Binder design against the damage-inducible protein DinB

The binder covered a largely helical face of DinB from a Chlorobiota bacterium. This surface included a cluster of histidines, bordered by charged and hydrophobic side chains, a loop bearing a phenylalanine and a threonine-rich turn between short strands. All structures and changes in binding described here were computed, and none was measured.

Target sequence: MTSLQQFRRLFEYEQWCAARIRTSLESISPAAHADDRYQRALALVGHIAAAQLLWLWRIAGGTAPATPFPDVSTPEHATAMLGEGIARWQDYLSRCSEEDLAQVVQYRTTTGAPYENTIEEILMQVLLHGAYHRGQIALLVRQLGGQPAVTDFIAWVRS

Starting binder: QLFFFDFAPLDDEERLFELELNKKIIKKRGDSPEVREAYEEVQAEREEFLAEVAARLAASSSSSQ

This is the structural model for those sequences.
């Protein structure tokens, strides 16, 4: 399996995670929906999606995301945004070659700092950033009395 | 009561996300004096953070000359 084939596979894993997170957020009682932790969990899903779009824009150009901080109202809305980001990345990767992974992208952060990274490093950042925030979401869901999603990579491989 | 997750910041972009999220959450609580004060505190923190980032960028540009 090439590195590019591995990244394409990891975006299938991202899709599986999104579905499980939706079910997990929907397990939270409506009585808890006024809790700041519920609003924060929804916002974290939107943040994963926004980061996916922002990184893709840094690589491929086009229309910049309207905001890196989208408003999120429901589990359905939050995970629809995530599904769109995943689909956009899958489309981009369908057009990539293995050689593209080593290409260097120059960009500025949201705060204006200049950096450069390879497309491979950016792909790792998108995937690992998502995993990091999914851990935070699971903790918030637990604290709200819901059912945290199991999204370990190895759980997906075994399913 | 304000409930705030203060996860250790990873980088400047993640810190900005946390500050913007805190502002949005506070704003949803209404318009009491306590809410307005909390909002102003986070706004001041955001401005201080952006000033710090700008200072670091200016220092880096001078070094790269």
């Amino acid at each position: 399996m090439t590195s590019l084939q591995q990244f394409r596979r990891l975006f299938e894993y991202e899709q599986w995670c999104a579905a499980r997170i939706r079910t997990s957020l929907e397990s939270i009682s409506p009585a808890a929906h006024a809790d700041d932790r519920y609003q924060r969990a929804l916002a974290l899903v939107g943040h994963i999606a926004a980061a996916q779009l922002l990184w893709l824009w840094r690589i491929a150009g086009g229309t910049a995301p309207a905001t890196p901080f989208p408003d999120v109202s429901t589990p359905e809305h939050a995970t629809a945004m995530l599904g769109e980001g995943i689909a956009r990345w899958q489309d981009y990767l369908s057009r990539c070659s293995e050689e593209d992974l080593a290409q260097v992208v120059q960009y500025r952060t949201t705060t204006g700092a200049p950096y450069e990274n390879t497309i491979e490093e950016i792909l790792m950042q998108v995937l690992l950033h998502g995993a990091y925030h999914r851990g935070q979401i699971a903790l918030l869901v637990r604290q709200l009395g819901g059912q945290p999603a199991v999204t370990d990579f190895i759980a997906w491989v075994r399913s | 009561q304000l409930f705030f997750f203060d996860f250790a910041p990873l980088d400047d972009e993640e810190r900005l996300f946390e500050l913007e999220l805190n502002k949005k959450i506070i704003k949803k609580r209404g318009d009491s004096p306590e809410v307005r004060e909390a909002y102003e505190e986070v706004q001041a923190e955001r401005e201080e953070f952006l000033a710090e980032v700008a200072a670091r960028l200016a220092a880096s540009s001078s070094s790269s000359q």

The 65-residue minibinder had an N-terminal loop, a first helix lying across the target and a second helix reaching the threonine-rich turn. Each mutant was built on the best design so far, the incumbent, and compared with it. Replacements always refer to the binder.

Per the model, E14H/F17W probably lowered affinity for the target. In the first helix, E14 had hydrogen-bonded to target H47, H129 and H133, while F17 had rested against target L44, H47 and F69. The mutant could not be placed reliably. Losing the carboxylate or crowding the neighbouring site with an indole could each explain this, and the starting design remained the incumbent.

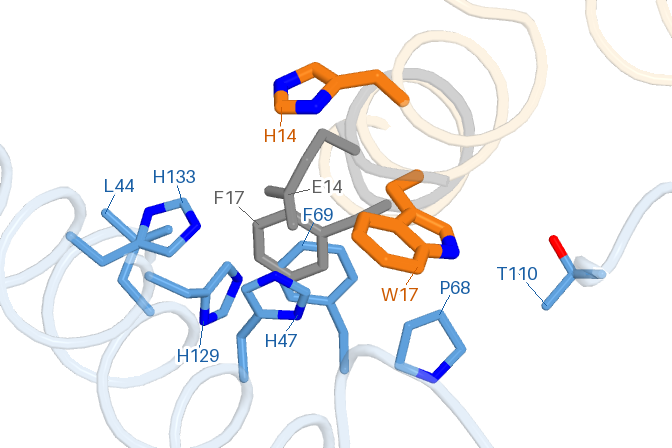
E14H and F17W near target L44, H47, F69, H129 and H133, with old side chains in gray, new ones in orange and target residues in blue. Each close-up shows one of several predicted models, with close polar atoms joined by dashes; the discussion ignores those that don't recur across predictions.

The binder with F7L/L21M was predicted to roughly match the incumbent. L7 in the loop retained the contact with target Q136, M21 lay against target R40 and A43 as leucine had, and binder I25 picked up target Q39. Both sites apparently accepted another hydrophobic side chain, but neither replacement was kept.

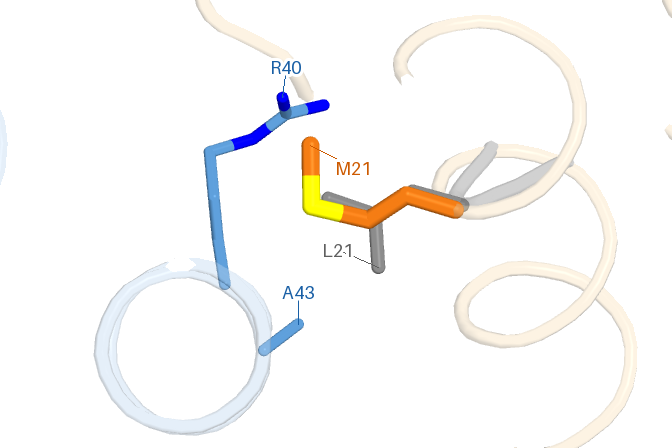
L21M beside target R40 and A43.

With F17N/E20D/L21I, the model suggested the binder may well have bound less avidly. The original residues formed a strip along the first helix, F17 meeting target L44, H47 and F69, E20 meeting F69, and L21 meeting R40 and A43. No dependable pose emerged. Shorter polar side chains plausibly covered this patch less well, and β-branched isoleucine may have suited the helix less. The mutant was dropped.

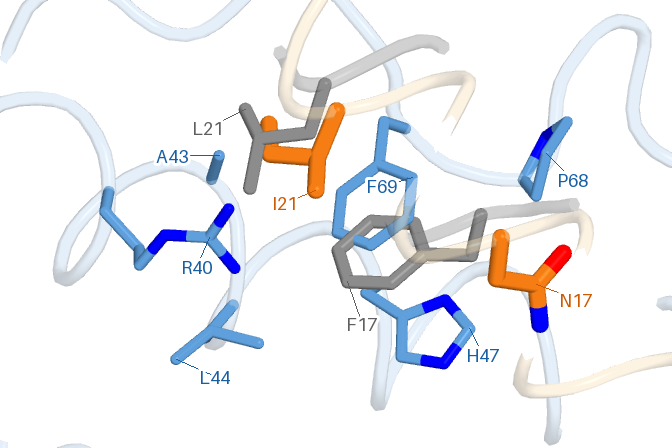
F17N and L21I among target R40, A43, L44, H47 and F69.

The predicted affinity for F3M/R29M/L50G was severely compromised. F3 had leaned on target R37, R29 had formed a salt bridge with target D36, and L50 in the second helix had only grazed target T111. The mutant's placement was uncertain, and it was discarded. Methionine could not preserve the salt bridge, and glycine may have destabilized the helix, but the effects could not be separated.

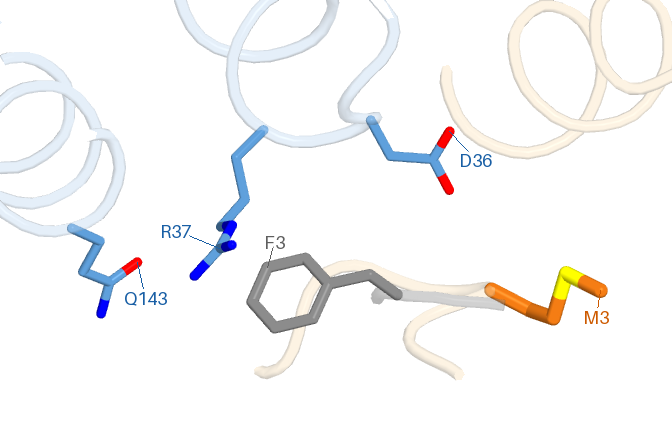
F3M near target D36, R37 and Q143, with the mutant overlaid on the earlier design's pose.

With E13R/F49E, the computed affinity fell sharply. E13 had paired with target R58, lain against T109 and T110, and hydrogen-bonded to both the backbone and side chain of T110. F49 had made no persistent target contact. The model found no convincing complex. Arginine facing R58 would turn attraction into repulsion, although a charge at 49 could also have disturbed the binder's own packing. Neither was retained.

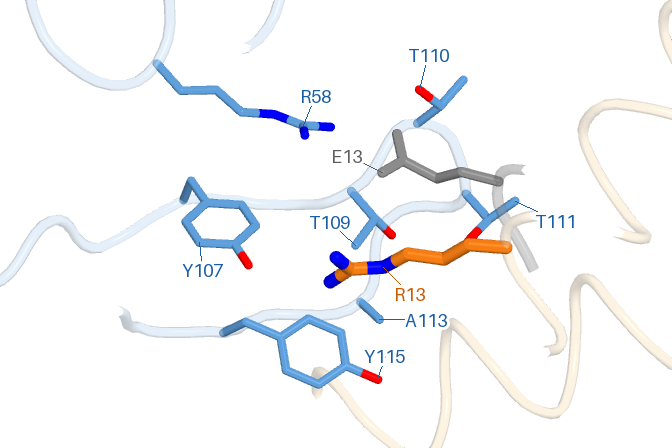
E13R near target R58, T109 and T110, with the mutant superimposed on the earlier design's pose.

Per the model, F5W/R29H/S64F probably boosted affinity. H29 exchanged the salt bridge to target D36 for a hydrogen bond and close packing with the same residue. W5 gave up the contact F5 had made with target L140, and position 64 stayed off the target. The fit of histidine against D36 was a possible reason for the gain, though nothing isolated it. All three replacements entered the incumbent.

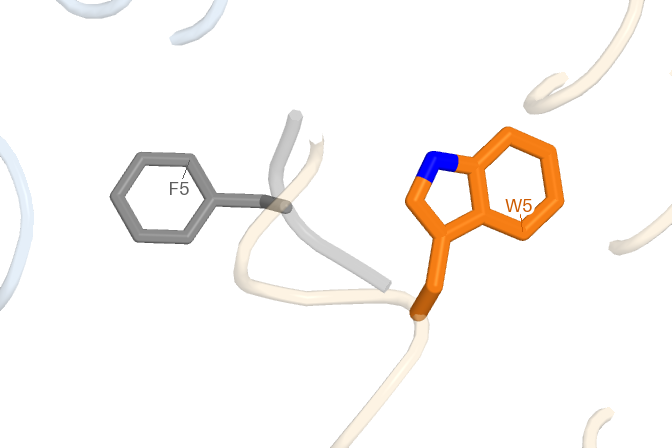
F5W, with the old binder overlaid on the new pose and no target residue near enough to draw.

The binder with F4D/D12S/E13D was predicted to underperform the incumbent by a wide margin. F4 and D12 had merely brushed target R40 and T111, respectively, whereas E13 had held the network with R58 and T110. No reliable pose was obtained. Aspartate preserved the charge at 13 but, being a methylene shorter, may have been unable to reach both partners. The set was rejected.

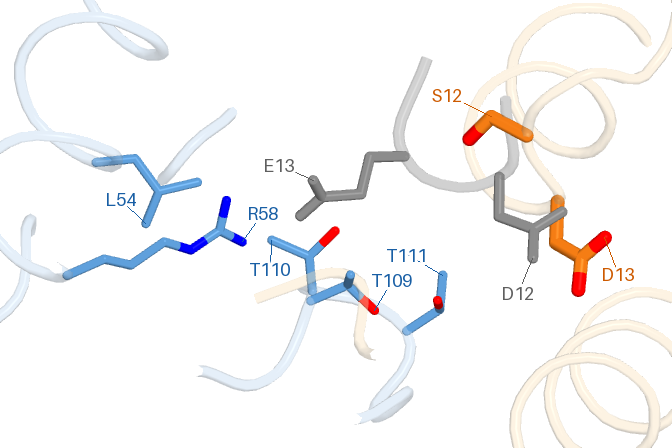
E13D and D12S near target R58, T109, T110 and T111, with the mutant laid over the earlier design's pose.

With L10Q/L57I, the binder may well have bound more avidly, according to the model. Q10 in the loop touched target Y132 more lightly than leucine had. In the second helix, I57 lay against target G112 and A113, where L57 in the incumbent had engaged only A113. The branched side chain perhaps fitted these small residues more snugly, but credit belonged to the pair, and both were carried forward.

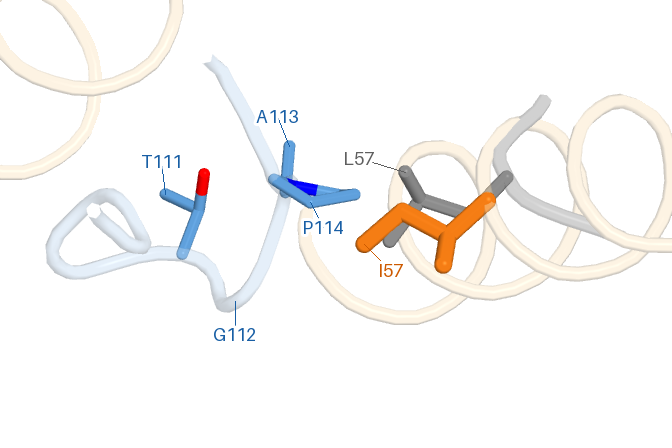
L57I beside target T111, G112, A113 and P114.

For E20L/L21R, the modelled affinity was badly compromised. E20 had rested on target F69, and L21 on target R40 and A43. The mutant had no trustworthy pose and was set aside. R21 would have brought a positive charge up to R40. Leucine might have seemed a natural partner for F69, but any benefit was invisible in this combination.

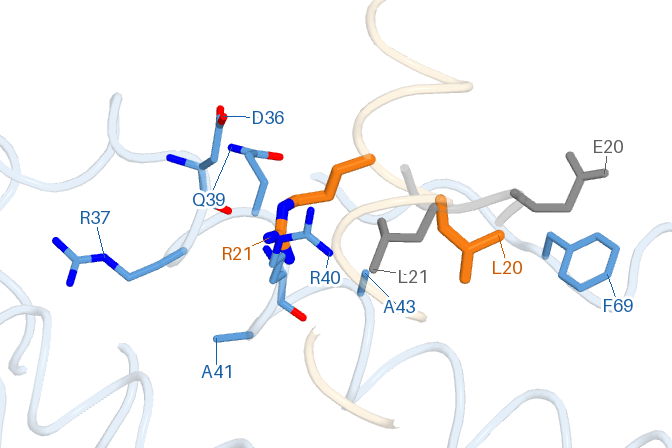
L21R and E20L near target R40, A43 and F69, with the mutant overlaid on the earlier design's pose.

With E14D/F17L, the predicted affinity dropped steeply. E14 had bonded to the target's histidine cluster, and F17 had covered target A43, L44, H47 and F69. The model could not settle on a binding position. Both replacements preserved general chemistry while shrinking the side chain, suggesting that this area demanded a particular reach and shape. The incumbent stood.

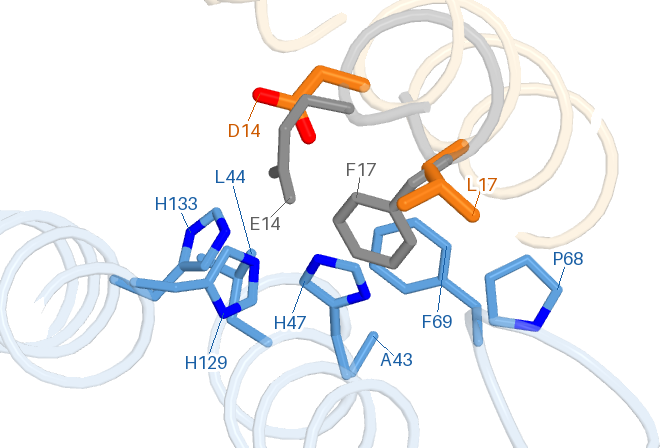
F17L and E14D among target A43, L44, H47, F69, H129 and H133.

Per the model, E20H/K24R/L50V probably lowered affinity substantially. E20 had lain against target F69, K24 had hydrogen-bonded to the F69 backbone and formed a salt bridge with target D71, and L50 had skimmed target T111. The new pose was too uncertain to interpret. Bulkier groups may have fitted the F69 loop poorly, or valine may have weakened the second helix. None was adopted.

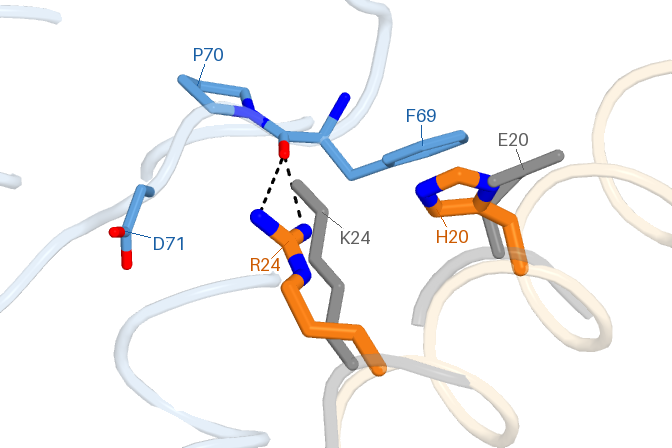
K24R and E20H beside target F69, P70 and D71.

The binder with D12E/E20R was computed to fall far short of the incumbent. D12 had made only a glancing contact with target T111, and E20 had sat against target F69. No credible pose resulted. Reversing the charge at 20 could have upset the positioning of binder K24, one helical turn away, although the extra length at 12 could not be excluded as a cause. Both were dropped.

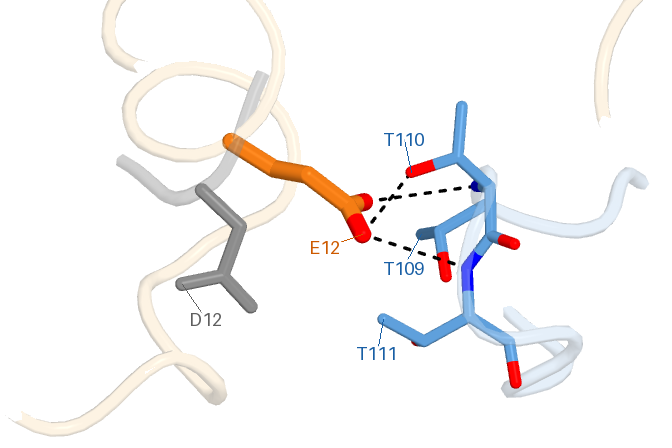
D12E near target T109, T110 and T111.

With E20D/I57F, the model indicated that the binder may well have bound much less avidly. D20 retained only a faint contact with target F69. F57 shifted from target G112 and A113 to A113 and P114, while binder F49 and V53 both lost target T111. The larger ring seemed to displace the second helix as the shorter acid withdrew from F69. The mutant was not kept.

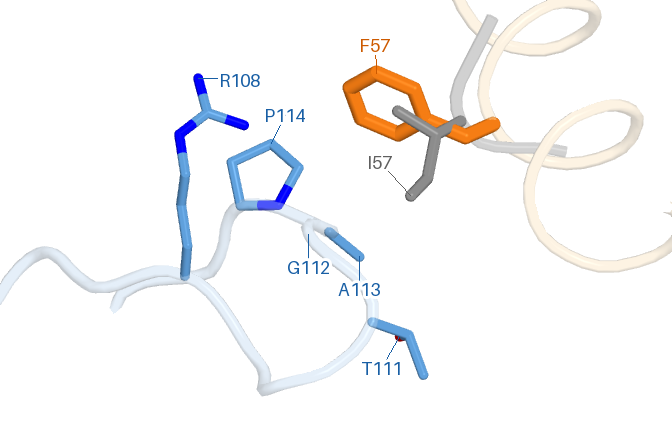
I57F beside target T111, G112, A113 and P114.

The predicted affinity for A8I/D11N was improved. Neither loop position had engaged the target consistently. Afterwards I8 just reached target Y132, N11 still had no lasting partner, and binder W5 gained contact with target R40. A branched side chain and the removal of a negative charge may have repositioned the loop, but the contacts explained the gain only partly. Both replacements joined the incumbent.

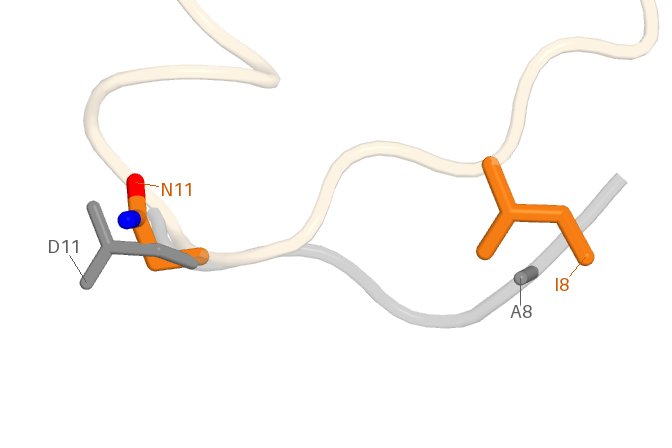
A8I and D11N, with no target residue close enough to be drawn.

With F4I/K24R, the modelled affinity fell. I4 lost the light contacts of F4 with target R37 and Q143. R24 hydrogen-bonded to the backbone of target F69 and P70 and lay against F69 and D71, but lacked lysine's salt bridge to D71. Binder E14, L16 and F49 also lost packing with target H47, T110 and T111, respectively. The broader guanidinium may have nudged the binder out of place, and the incumbent was retained.

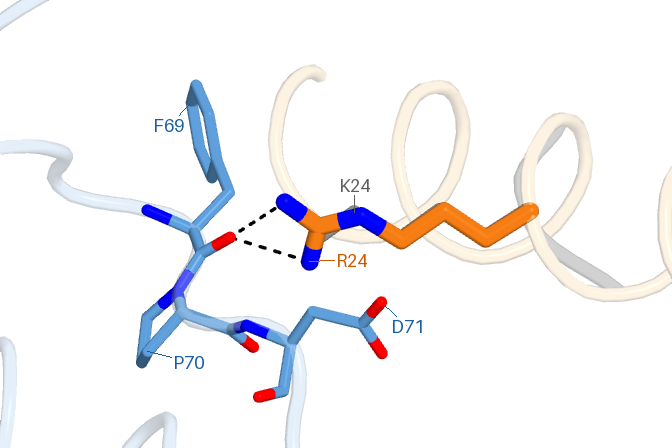
K24R next to target F69, P70 and D71.

Per the model, I8E/E14D probably reduced affinity greatly. E8 grazed target Y132 much as I8 had. D14 still hydrogen-bonded to target H47, H129 and H133 but no longer packed against H47, and binder D12 and L16 lost target T111 and T110, respectively. The shorter acid may have kept its bonds at the cost of the surrounding fit, though the new loop charge could have contributed. Neither was kept.

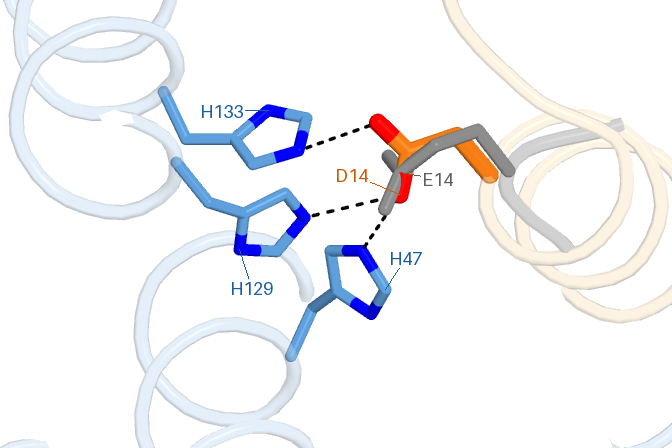
E14D facing target H47, H129 and H133.

The binder with Q1G/L2I/F4I was predicted to be about level with the incumbent. Position 1 stayed clear of the target, I2 lost marginal contacts with target D36 and R37, and I4 lost those with R37 and Q143. These contacts apparently mattered little, which pointed to K24R as the likelier cause of the decline with F4I/K24R. The incumbent was unchanged.

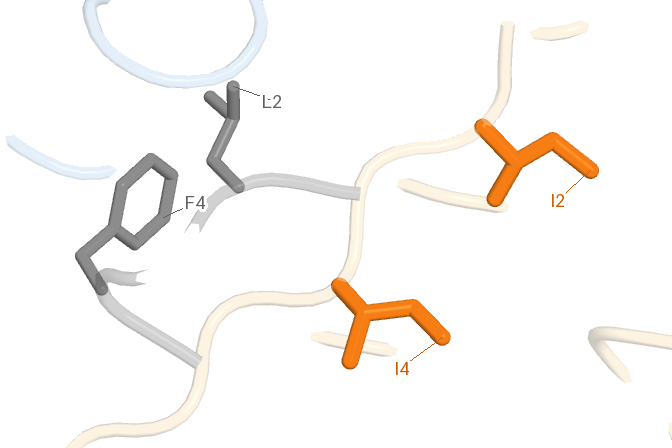
F4I and L2I, with the old binder laid over the new pose and no target residue within drawing range.

The best design overall carried F5W/A8I/L10Q/D11N/R29H/L57I/S64F. Its predicted binding was far better than that of the starting design, and its interface was modelled with confidence. In this complex Q10 also hydrogen-bonded to target Y132.

Final binder: QLFFWDFIPQNDEERLFELELNKKIIKKHGDSPEVREAYEEVQAEREEFLAEVAARIAASSSSFQ

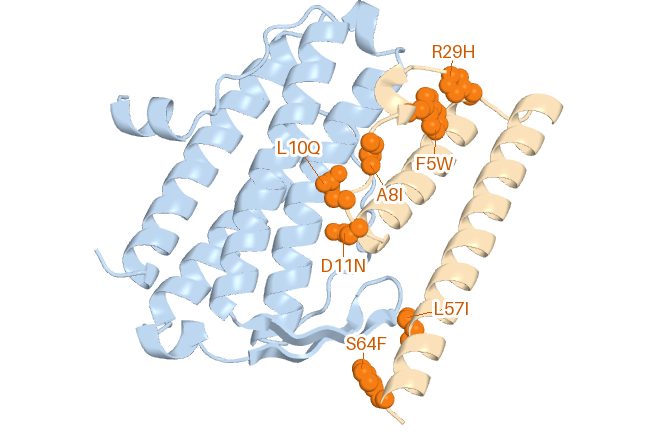
The whole final complex, with the target in pale blue, the binder in pale orange and side chains differing from the start as orange spheres.

The predictions favored preserving the centre of the first helix. That meant full-length glutamates at binder 13, for target R58 and T110, and at 14, for target H47, H129 and H133. It also meant phenylalanine at 17 over target A43, L44, H47 and F69, glutamate at 20 against F69, and lysine at 24 for the F69 backbone and D71. Position 21 suited leucine or methionine against target R40 and A43. Because every mutant carried several replacements, these preferences remained inferences.

The predicted gains came from the margins, in mutants that included histidine at binder 29 against target D36, isoleucine at 57 against target G112 and A113, and changes to the loop near target R40 and Y132. The extreme N-terminus appeared tolerant. The predictions argued against shortening or replacing the glutamates at 13, 14 and 20, changing the ring at 17, facing target arginines with positive charges, and putting arginine at 24 or a large aromatic at 57. Smaller residues at 50 and substitutes for aspartate at 12 appeared only in mutants predicted to bind far more weakly, and also warranted caution.